# Mutating a minibinder against 7-carboxy-7-deazaguanine synthase

The target is 7-carboxy-7-deazaguanine synthase from Thermoplasmata, or possibly one domain of it.

Target sequence: MKVVEHFLSLQGEGLMIGRLTYFIRTAGCSLRCAWCDTAWSRRFDQGEEMSVSQILALVKDVRNVCVTGGEPLEQEEMPKLLQALADAGKTVVLETNGSMDISVVPHSENIIISMDIKCPSSGMQDRMYLGNMLSLTAKDQLKFVIADRQDLDYAENFIREHPTDANVIFSAVGGLDIRTLAEEVVSKGLDVRVLPQLHKLIWGDKKGV

Starting binder: MIKTIKKLLKKVKKTVKNKKVYKKAKKLVKKVMKIAKGPDRDKSKIRELFKKINKHLKKNGIDTEEIVKLMLKILR

Modelled complex:
């Protein structure tokens, strides 16, 4: 599979926030989200070809692995990698944009699906595969990146119309103050998590962290 | 829940034209109805049946968006 970068850092997002984590970023994504932090990784013809065994060797000495990209599920061997990581006793977070069928992800308590729902400001809200909502469970994460009030209203309506057992997370993007987002969540009584992007708080826009 | 499951079956019947594809989907929806009328109303079993129905319909080229919306309402 095509790997564009890999590195050891702290998990900056989601339920595993702050945990020492090895990141594997795959090449290629079919979406063109306006708020993509990794737009440079979208091309399918980049990165190093790495086998499942080569990736397992990279993460040998770490407990937590984050598989991200691009869109990791564009890689044909991704289910095989996820199973191999789980079999090796790793805690794995799979970050996915929600456009591809996540039912291909192996069932394991060690594999946490972190699925985005793209809000209107992304320009990609119509690309979501609603069937994925049937596959999410209580260990998994459903993430909304909120740039403005329109995105917040969309996310609120989405959760109301599509109930889930997954952990719902709101994050601010595009200059939206996280305080403003938190105040709206509290005012409306929304039962969601408001989480920062911790890596941006610590390192700003530095890549490879 | 029972009323929404009846809506689900009606939507599947309206959406699926192929007799064999419909027959299998109908059988699975009837299993959902049986669980829903039973004493336990095991949502975990209902969810597994919904995943089977969705996979079956999607494999046969059916747009399942409205069907999945009803499934999610039932799981409430």
């Amino acid at each position: 599979m095509k790997v564009v970068e890999h590195f050891l850092s702290l998990q900056g997002e989601g339920l595993m926030i702050g945990r020492l984590t090895y990141f594997i970023r795959t090449a290629g994504c079919s979406l063109r989200c306006a708020w993509c932090d990794t737009a440079w990784s979208r091309r399918f013809d980049q990165g190093e070809e790495m086998s499942v065994s080569q990736i397992l060797a990279l993460v040998k000495d770490v407990r937590n692995v984050c598989v991200t990209g691009g869109e990791p599920l564009e890689q044909e061997e991704m289910p095989k990698l996820l199973q191999a990581l789980a079999d090796a006793g790793k805690t794995v977070v799979l970050e996915t944009n929600g456009s591809m069928d996540i039912s291909v992800v192996p069932h394991s308590e060690n594999i946490i699906i972190s699925m985005d729902i793209k809000c209107p400001s992304s320009g990609m809200q119509d690309r979501m595969y609603l069937g994925n909502m049937l596959s999410l469970t209580a260990k998994d994460q459903l993430k909304f990146v909120i740039a403005d009030r329109q995105d917040l209203d969309y996310a609120e309506n989405f959760i109301r119309e599509h109930p889930t057992d997954a952990n719902v997370i709101f994050s601010a993007v595009g200059g939206l103050d996280i305080r403003t987002l938190a105040e709206e969540v509290v005012s409306k009584g929304l039962d969601v998590r408001v989480l920062p992007q911790l890596h941006k708080l610590i390192w700003g826009d530095k890549k490879g962290v | 829940m029972i009323k929404t499951i009846k809506k689900l079956l009606k939507k599947v019947k309206k959406t699926v034209k192929n007799k064999k594809v419909y027959k299998k989907a109908k059988k699975l929806v009837k299993k959902v109805m049986k669980i829903a009328k039973g004493p336990d109303r095991d949502k975990s079993k209902i969810r597994e049946l919904f995943k089977k129905i969705n996979k079956h319909l999607k494999k046969n080229g059916i747009d399942t968006e409205e069907i999945v919306k009803l499934m999610l309402k039932i799981l409430r």

However plausible they look, all structures and binding effects described here are computed predictions, not measurements.

## Helices 3 and 4 beside target residues 129 to 134

The first candidate mutates the binder's valine 68 to methionine. This helix 4 valine rests against the target's Leu130, Gly131 and Leu134. The predicted effect is negative, so the starting binder remains the template, the best design so far on which each candidate is built. No reliable binding pose emerges, perhaps because the longer methionine does not fit where a compact valine does.

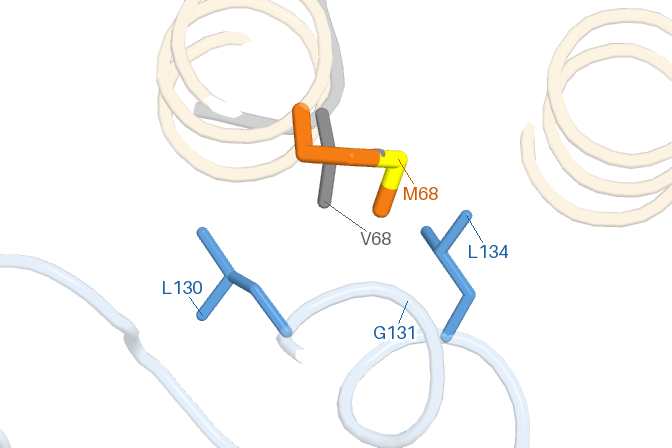
Valine 68 to methionine, with the old side chain in gray, the new one in orange, and the target's Leu130, Gly131 and Leu134 in blue. Here and below, any dashes link polar atoms that lie close in one sampled model; a bond that most other predictions lack is treated as absent in the text.

Next comes lysine 58 to tyrosine, on helix 3. The lysine forms a salt bridge with the target's Asp101 and a hydrogen bond to its Tyr129. Here the predicted effect is positive, and the candidate becomes the template. Tyr58 lies against Tyr129, and neighboring contacts shift: binder Arg47 hydrogen-bonds to the backbone of target Leu134, binder Phe50 meets that leucine, and binder Lys51 reaches target Ser135. Binder Val68 draws away from Gly131 and Leu134. Pairing two aromatic side chains may seat helix 3 well enough to outweigh the lost polar bonds.

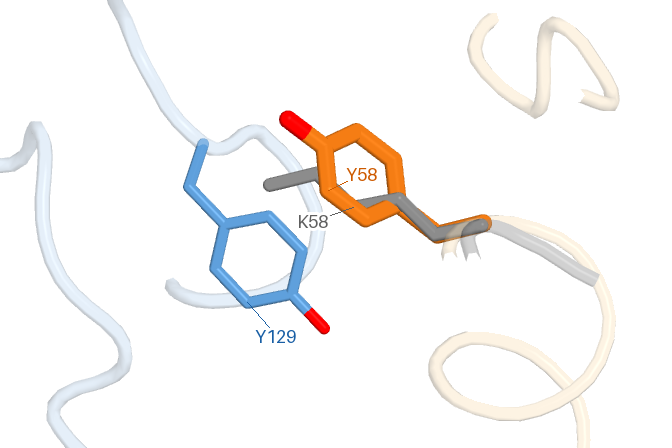
Lysine 58 to tyrosine beside target Tyr129, with the old binder overlaid on the new pose.

Mutating leucine 72 to alanine shortens a helix 4 side chain that touches the target's Met133, Leu134, His162 and Pro163. The predicted effect is strongly negative. Alanine only grazes Leu134 and Pro163, and binder Phe50 loses Leu134, although Val68 regains it. The leucine probably fills a largely nonpolar hollow that a methyl group leaves empty.

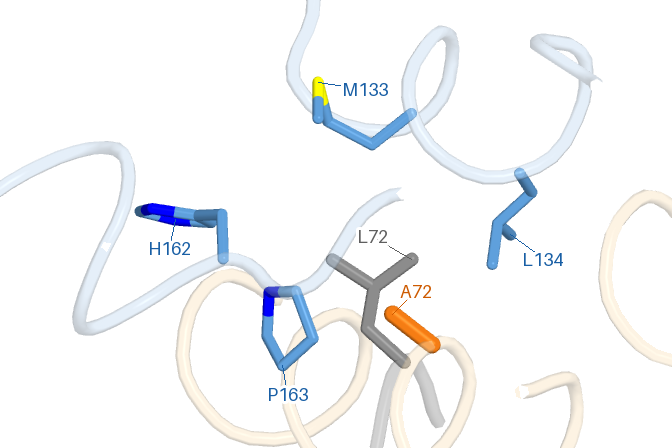
Leucine 72 to alanine among target Met133, Leu134, His162 and Pro163.

## Around the target's Leu134

One candidate combines arginine 47 to glutamine, lysine 55 to alanine and leucine 75 to lysine. On helix 3, Arg47 touches target Leu134 and bonds to its backbone, while Lys55 forms a salt bridge with target Asp101. Leu75, on helix 4, just brushes Leu134. Together the mutations have a strongly negative predicted effect, and the binder cannot be placed with confidence. Lost polar bonds or a new charge near the leucine could be responsible, but their shares cannot be separated.

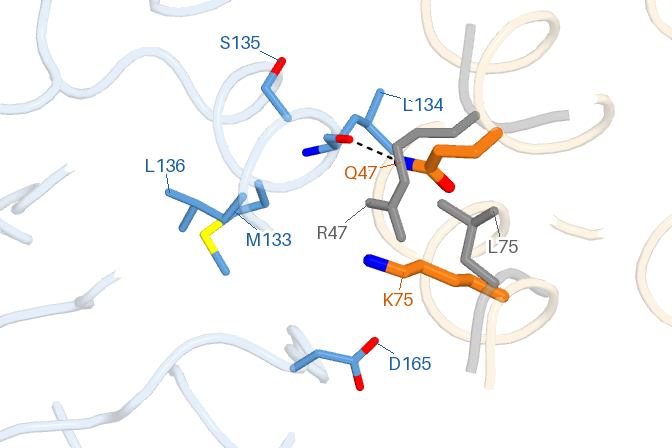
Arginine 47 to glutamine and leucine 75 to lysine, with target Met133, Leu134, Ser135, Leu136 and Asp165.

Another changes phenylalanine 50 to isoleucine and asparagine 54 to aspartate on helix 3, and methionine 71 to glutamine on helix 4. All three original residues contact target Leu134, and Asn54 also hydrogen-bonds to target Tyr129. The predicted effect is sharply negative, with no dependable pose. A leucine is poorly served by charged or polar neighbors, which may explain the result, though no single mutation can be blamed.

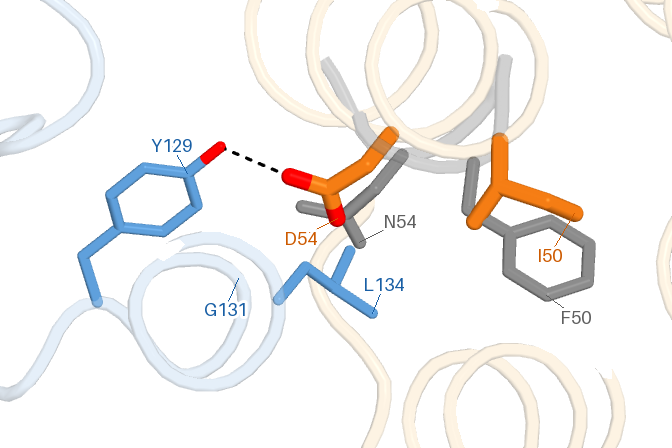
Asparagine 54 to aspartate and phenylalanine 50 to isoleucine, near target Tyr129, Gly131 and Leu134.

Lysine 51 to tyrosine replaces a helix 3 side chain that lies along the target's Leu134 and Ser135. This mutation has a large negative predicted effect. Without a trustworthy pose the cause is uncertain, but a rigid ring may be unable to follow the surface as a flexible lysine can.

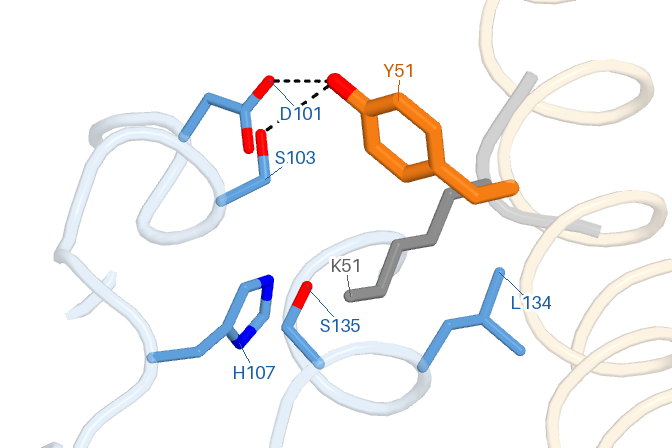
Lysine 51 to tyrosine, with target Asp101, Ser103, His107, Leu134 and Ser135.

## A binder loop and the C-terminus

Arginine 41 to asparagine alters a loop residue with no lasting target contact. The predicted effect is negative. Asn41 also stays clear of the target, yet binder Phe50, Lys51 and Lys55 lose their respective contacts with target Leu134, Ser135 and Asp101, while binder Val68 and Lys69 gain contacts. The binder appears to lean from helix 3 toward helix 4, for reasons the contacts do not reveal.

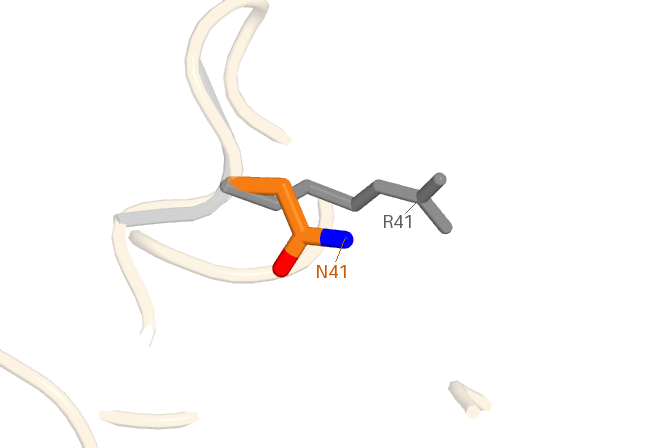
Arginine 41 to asparagine, with the old binder overlaid on the new pose and no target residue near enough to draw.

At the C-terminus, arginine 76 to glutamine changes a residue resting on the target's Pro163. The predicted effect is positive, and Gln76 enters the template. Glutamine touches the same proline, so the contacts do not explain the gain. A shorter, uncharged side chain may simply suit this edge.

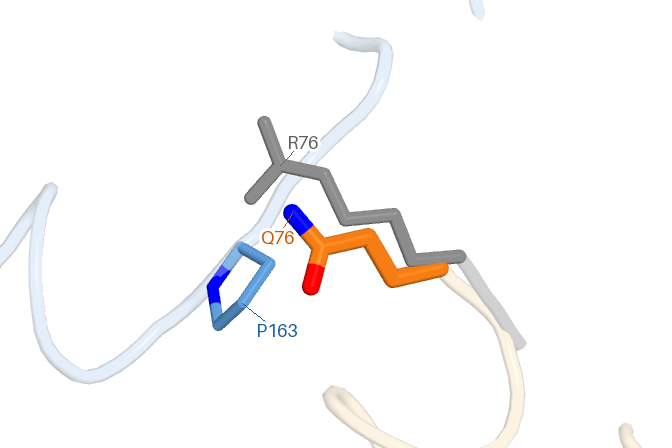
Arginine 76 to glutamine beside target Pro163.

## Helix 4 and the outward side of helix 3

Valine 68 to threonine puts a hydroxyl in place of a methyl group, at a position that now only skims the target's Leu130 and Gly131. The predicted effect comes out negative. Threonine keeps the same faint contacts. Taken with the methionine result, this suggests a preference for a side chain that is both compact and nonpolar.

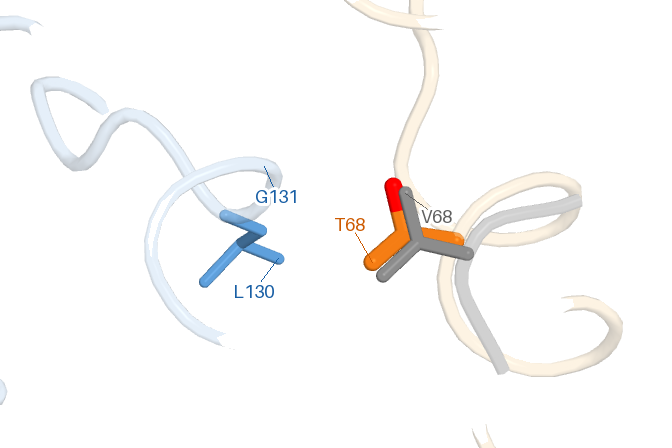
Valine 68 to threonine near target Leu130 and Gly131.

Leucine 72 to alanine is now tested on the Gln76 template, where the leucine contacts target Met133, Leu134 and His162. Its predicted effect is again strongly negative. Ala72 and binder Lys73 settle against target Pro163, which apparently cannot make up for the lost leucine contacts.

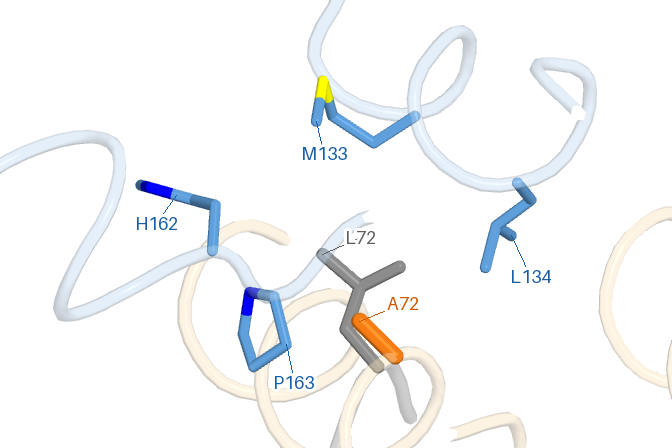
Leucine 72 to alanine, with target Met133, Leu134, His162 and Pro163.

The following candidate carries isoleucine 53 to threonine, histidine 56 to leucine and glutamate 65 to serine. The first two sit on helix 3 without persistent target contacts, while Glu65, on helix 4, leans on target Leu130. The combined predicted effect is positive, and all three join the template. Thr53 and Leu56 remain off the interface, and Ser65 hardly reaches Leu130. Removing a charge beside a leucine might help, as might changes within the binder, but no new contact accounts for the gain and no mutation is tested alone.

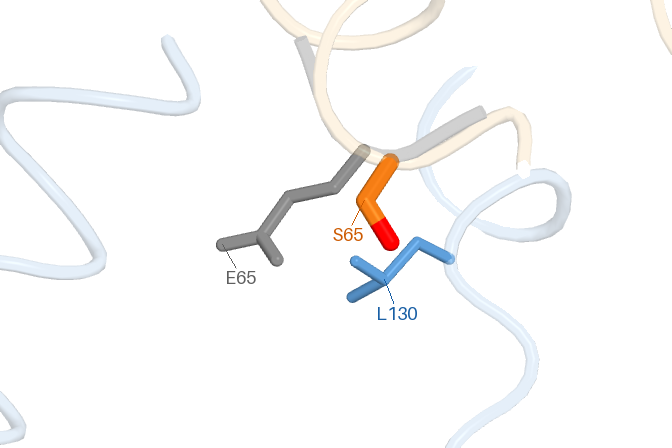
Glutamate 65 to serine beside target Leu130.

## From the target's Tyr129 to its Glu161 and His162

Tyrosine 58 to histidine comes with isoleucine 62 to valine, in a loop, and lysine 73 to arginine, on helix 4. Of the original residues, only Tyr58 consistently touches the target, at Tyr129. The predicted effect is about neutral, and the template is unchanged. His58 keeps that contact and the other two add none, suggesting that another aromatic ring can serve at position 58.

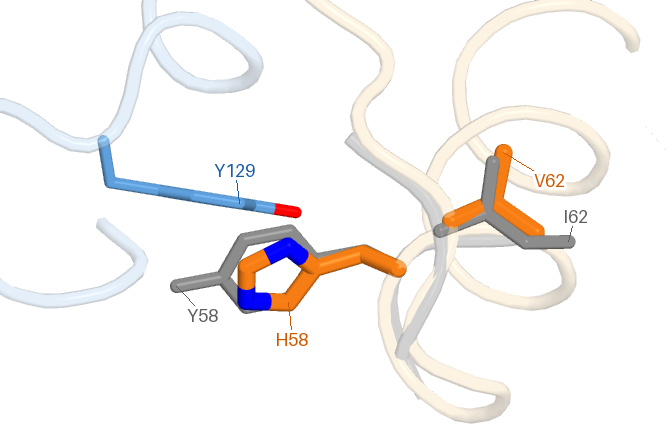
Tyrosine 58 to histidine and isoleucine 62 to valine, with target Tyr129.

A further candidate joins tyrosine 58 to isoleucine, methionine 71 to tyrosine and leucine 72 to valine. In the template, Tyr58 meets target Tyr129, Met71 meets target Leu134, and Leu72 sits among target Met133, Leu134 and His162. The predicted effect is heavily negative. The binder adopts a different pose, with Ile58 on target His107, Tyr71 on target Gly131 and Leu134, and Val72 on target Tyr129. Reshaping three interface side chains at once probably spoils the original fit.

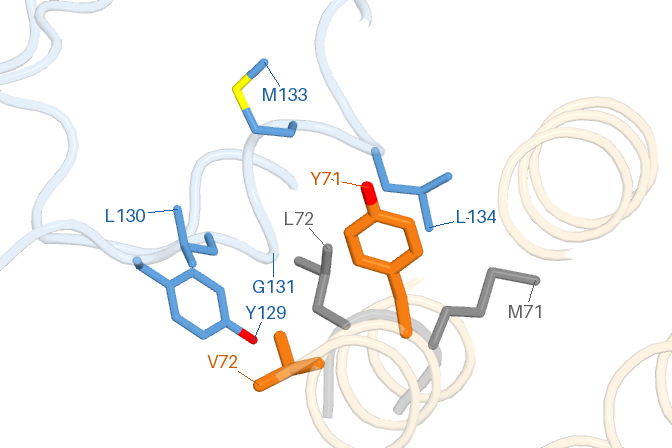
Leucine 72 to valine and methionine 71 to tyrosine near target Tyr129, Leu130, Gly131, Met133 and Leu134, with the old binder overlaid on the new pose.

Next are phenylalanine 50 to serine, lysine 69 to glutamate and glutamine 76 to arginine. The old residues touch, in turn, the target's Leu134, its Glu161 and His162, and its Pro163. For this set the predicted effect is negative. Those contacts persist, but Glu69 brings a negative charge close to that of Glu161. Binder Lys73 gains a salt bridge to Glu161, Lys55 a hydrogen bond to target Ser103, and Val68 a contact with Leu134. Charge repulsion, the lost ring and the return of Arg76 may together outweigh these additions.

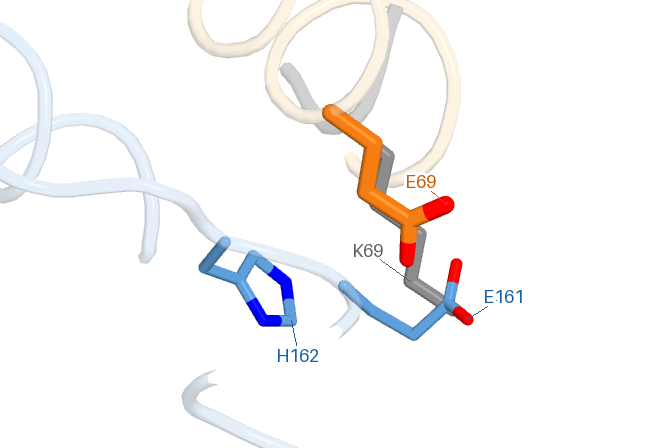
Lysine 69 to glutamate beside target Glu161 and His162.

Tyrosine 58 to arginine, methionine 71 to leucine and leucine 72 to lysine revisit the binder residues covering target Tyr129, Met133, Leu134 and His162. A strongly negative predicted effect follows, and no convincing pose is found. Burying a lysine's charge at position 72 is a plausible cost, although the other mutations may contribute.

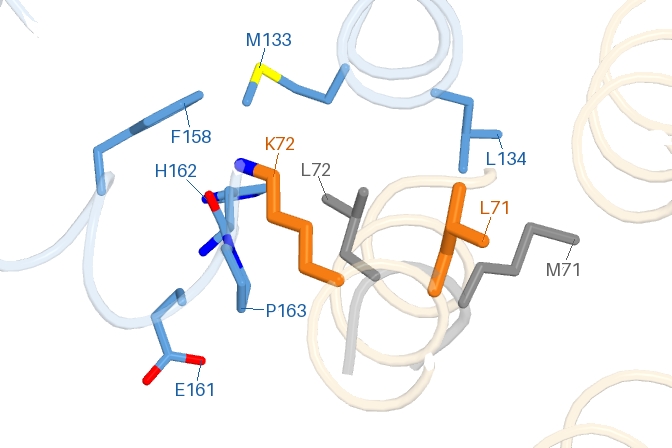
Leucine 72 to lysine and methionine 71 to leucine, overlaid on the template's pose near target Met133, Leu134, Phe158, Glu161, His162 and Pro163.

Leucine 72 to alanine is applied to the current template, whose leucine still lies against target Met133, Leu134 and His162. Once more the predicted effect is strongly negative. Alanine makes only glancing contact with target Leu134 and Pro163, and binder Phe50 loses Leu134. The same outcome on three templates supports a need for nonpolar bulk here.

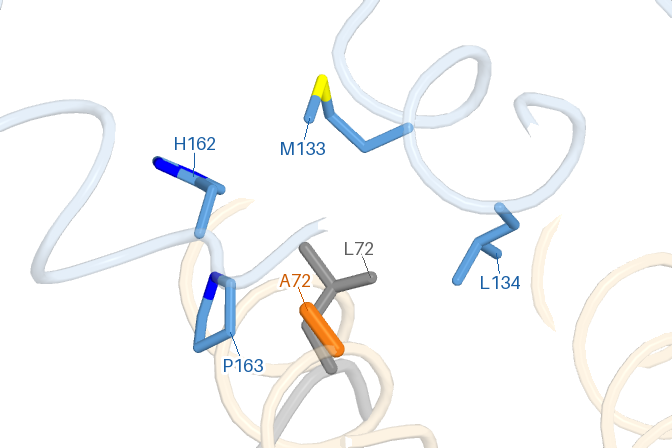
Leucine 72 to alanine beside target Met133, Leu134, His162 and Pro163.

## The whole interface

The best design carries lysine 58 to tyrosine, arginine 76 to glutamine, isoleucine 53 to threonine, histidine 56 to leucine and glutamate 65 to serine. Relative to the start, their predicted effect is strongly positive, and the interface is modelled with confidence.

Final binder: MIKTIKKLLKKVKKTVKNKKVYKKAKKLVKKVMKIAKGPDRDKSKIRELFKKTNKLLYKNGIDTSEIVKLMLKILQ

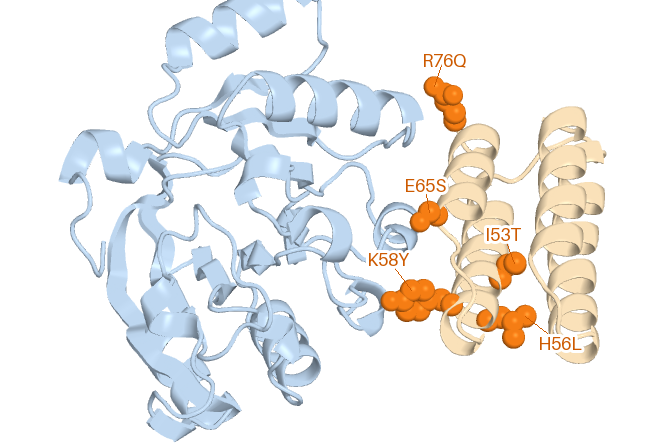
The final complex, with the target in pale blue, the binder in pale orange and the side chains that differ from the start as orange spheres.

The predictions favor a binder that surrounds the target's Leu134 with Phe50, Met71, Leu72, Asn54 and a flexible Lys51, while Arg47 bonds to its backbone. The clearest preference is for a leucine-sized nonpolar side chain at position 72, which also reaches target Met133 and His162. Target Tyr129 is best met by an aromatic residue at 58, alongside the hydrogen bond from Asn54. At the edges, the predictions favor a compact, nonpolar Val68 and glutamine over arginine at 76.

They disfavor alanine at 72, tyrosine at 51, methionine or threonine at 68, and asparagine at 41, even though that loop position lies off the interface. Less certainly, since the evidence comes from combined mutations, they argue against new charges around target Leu134 and an acidic side chain facing target Glu161.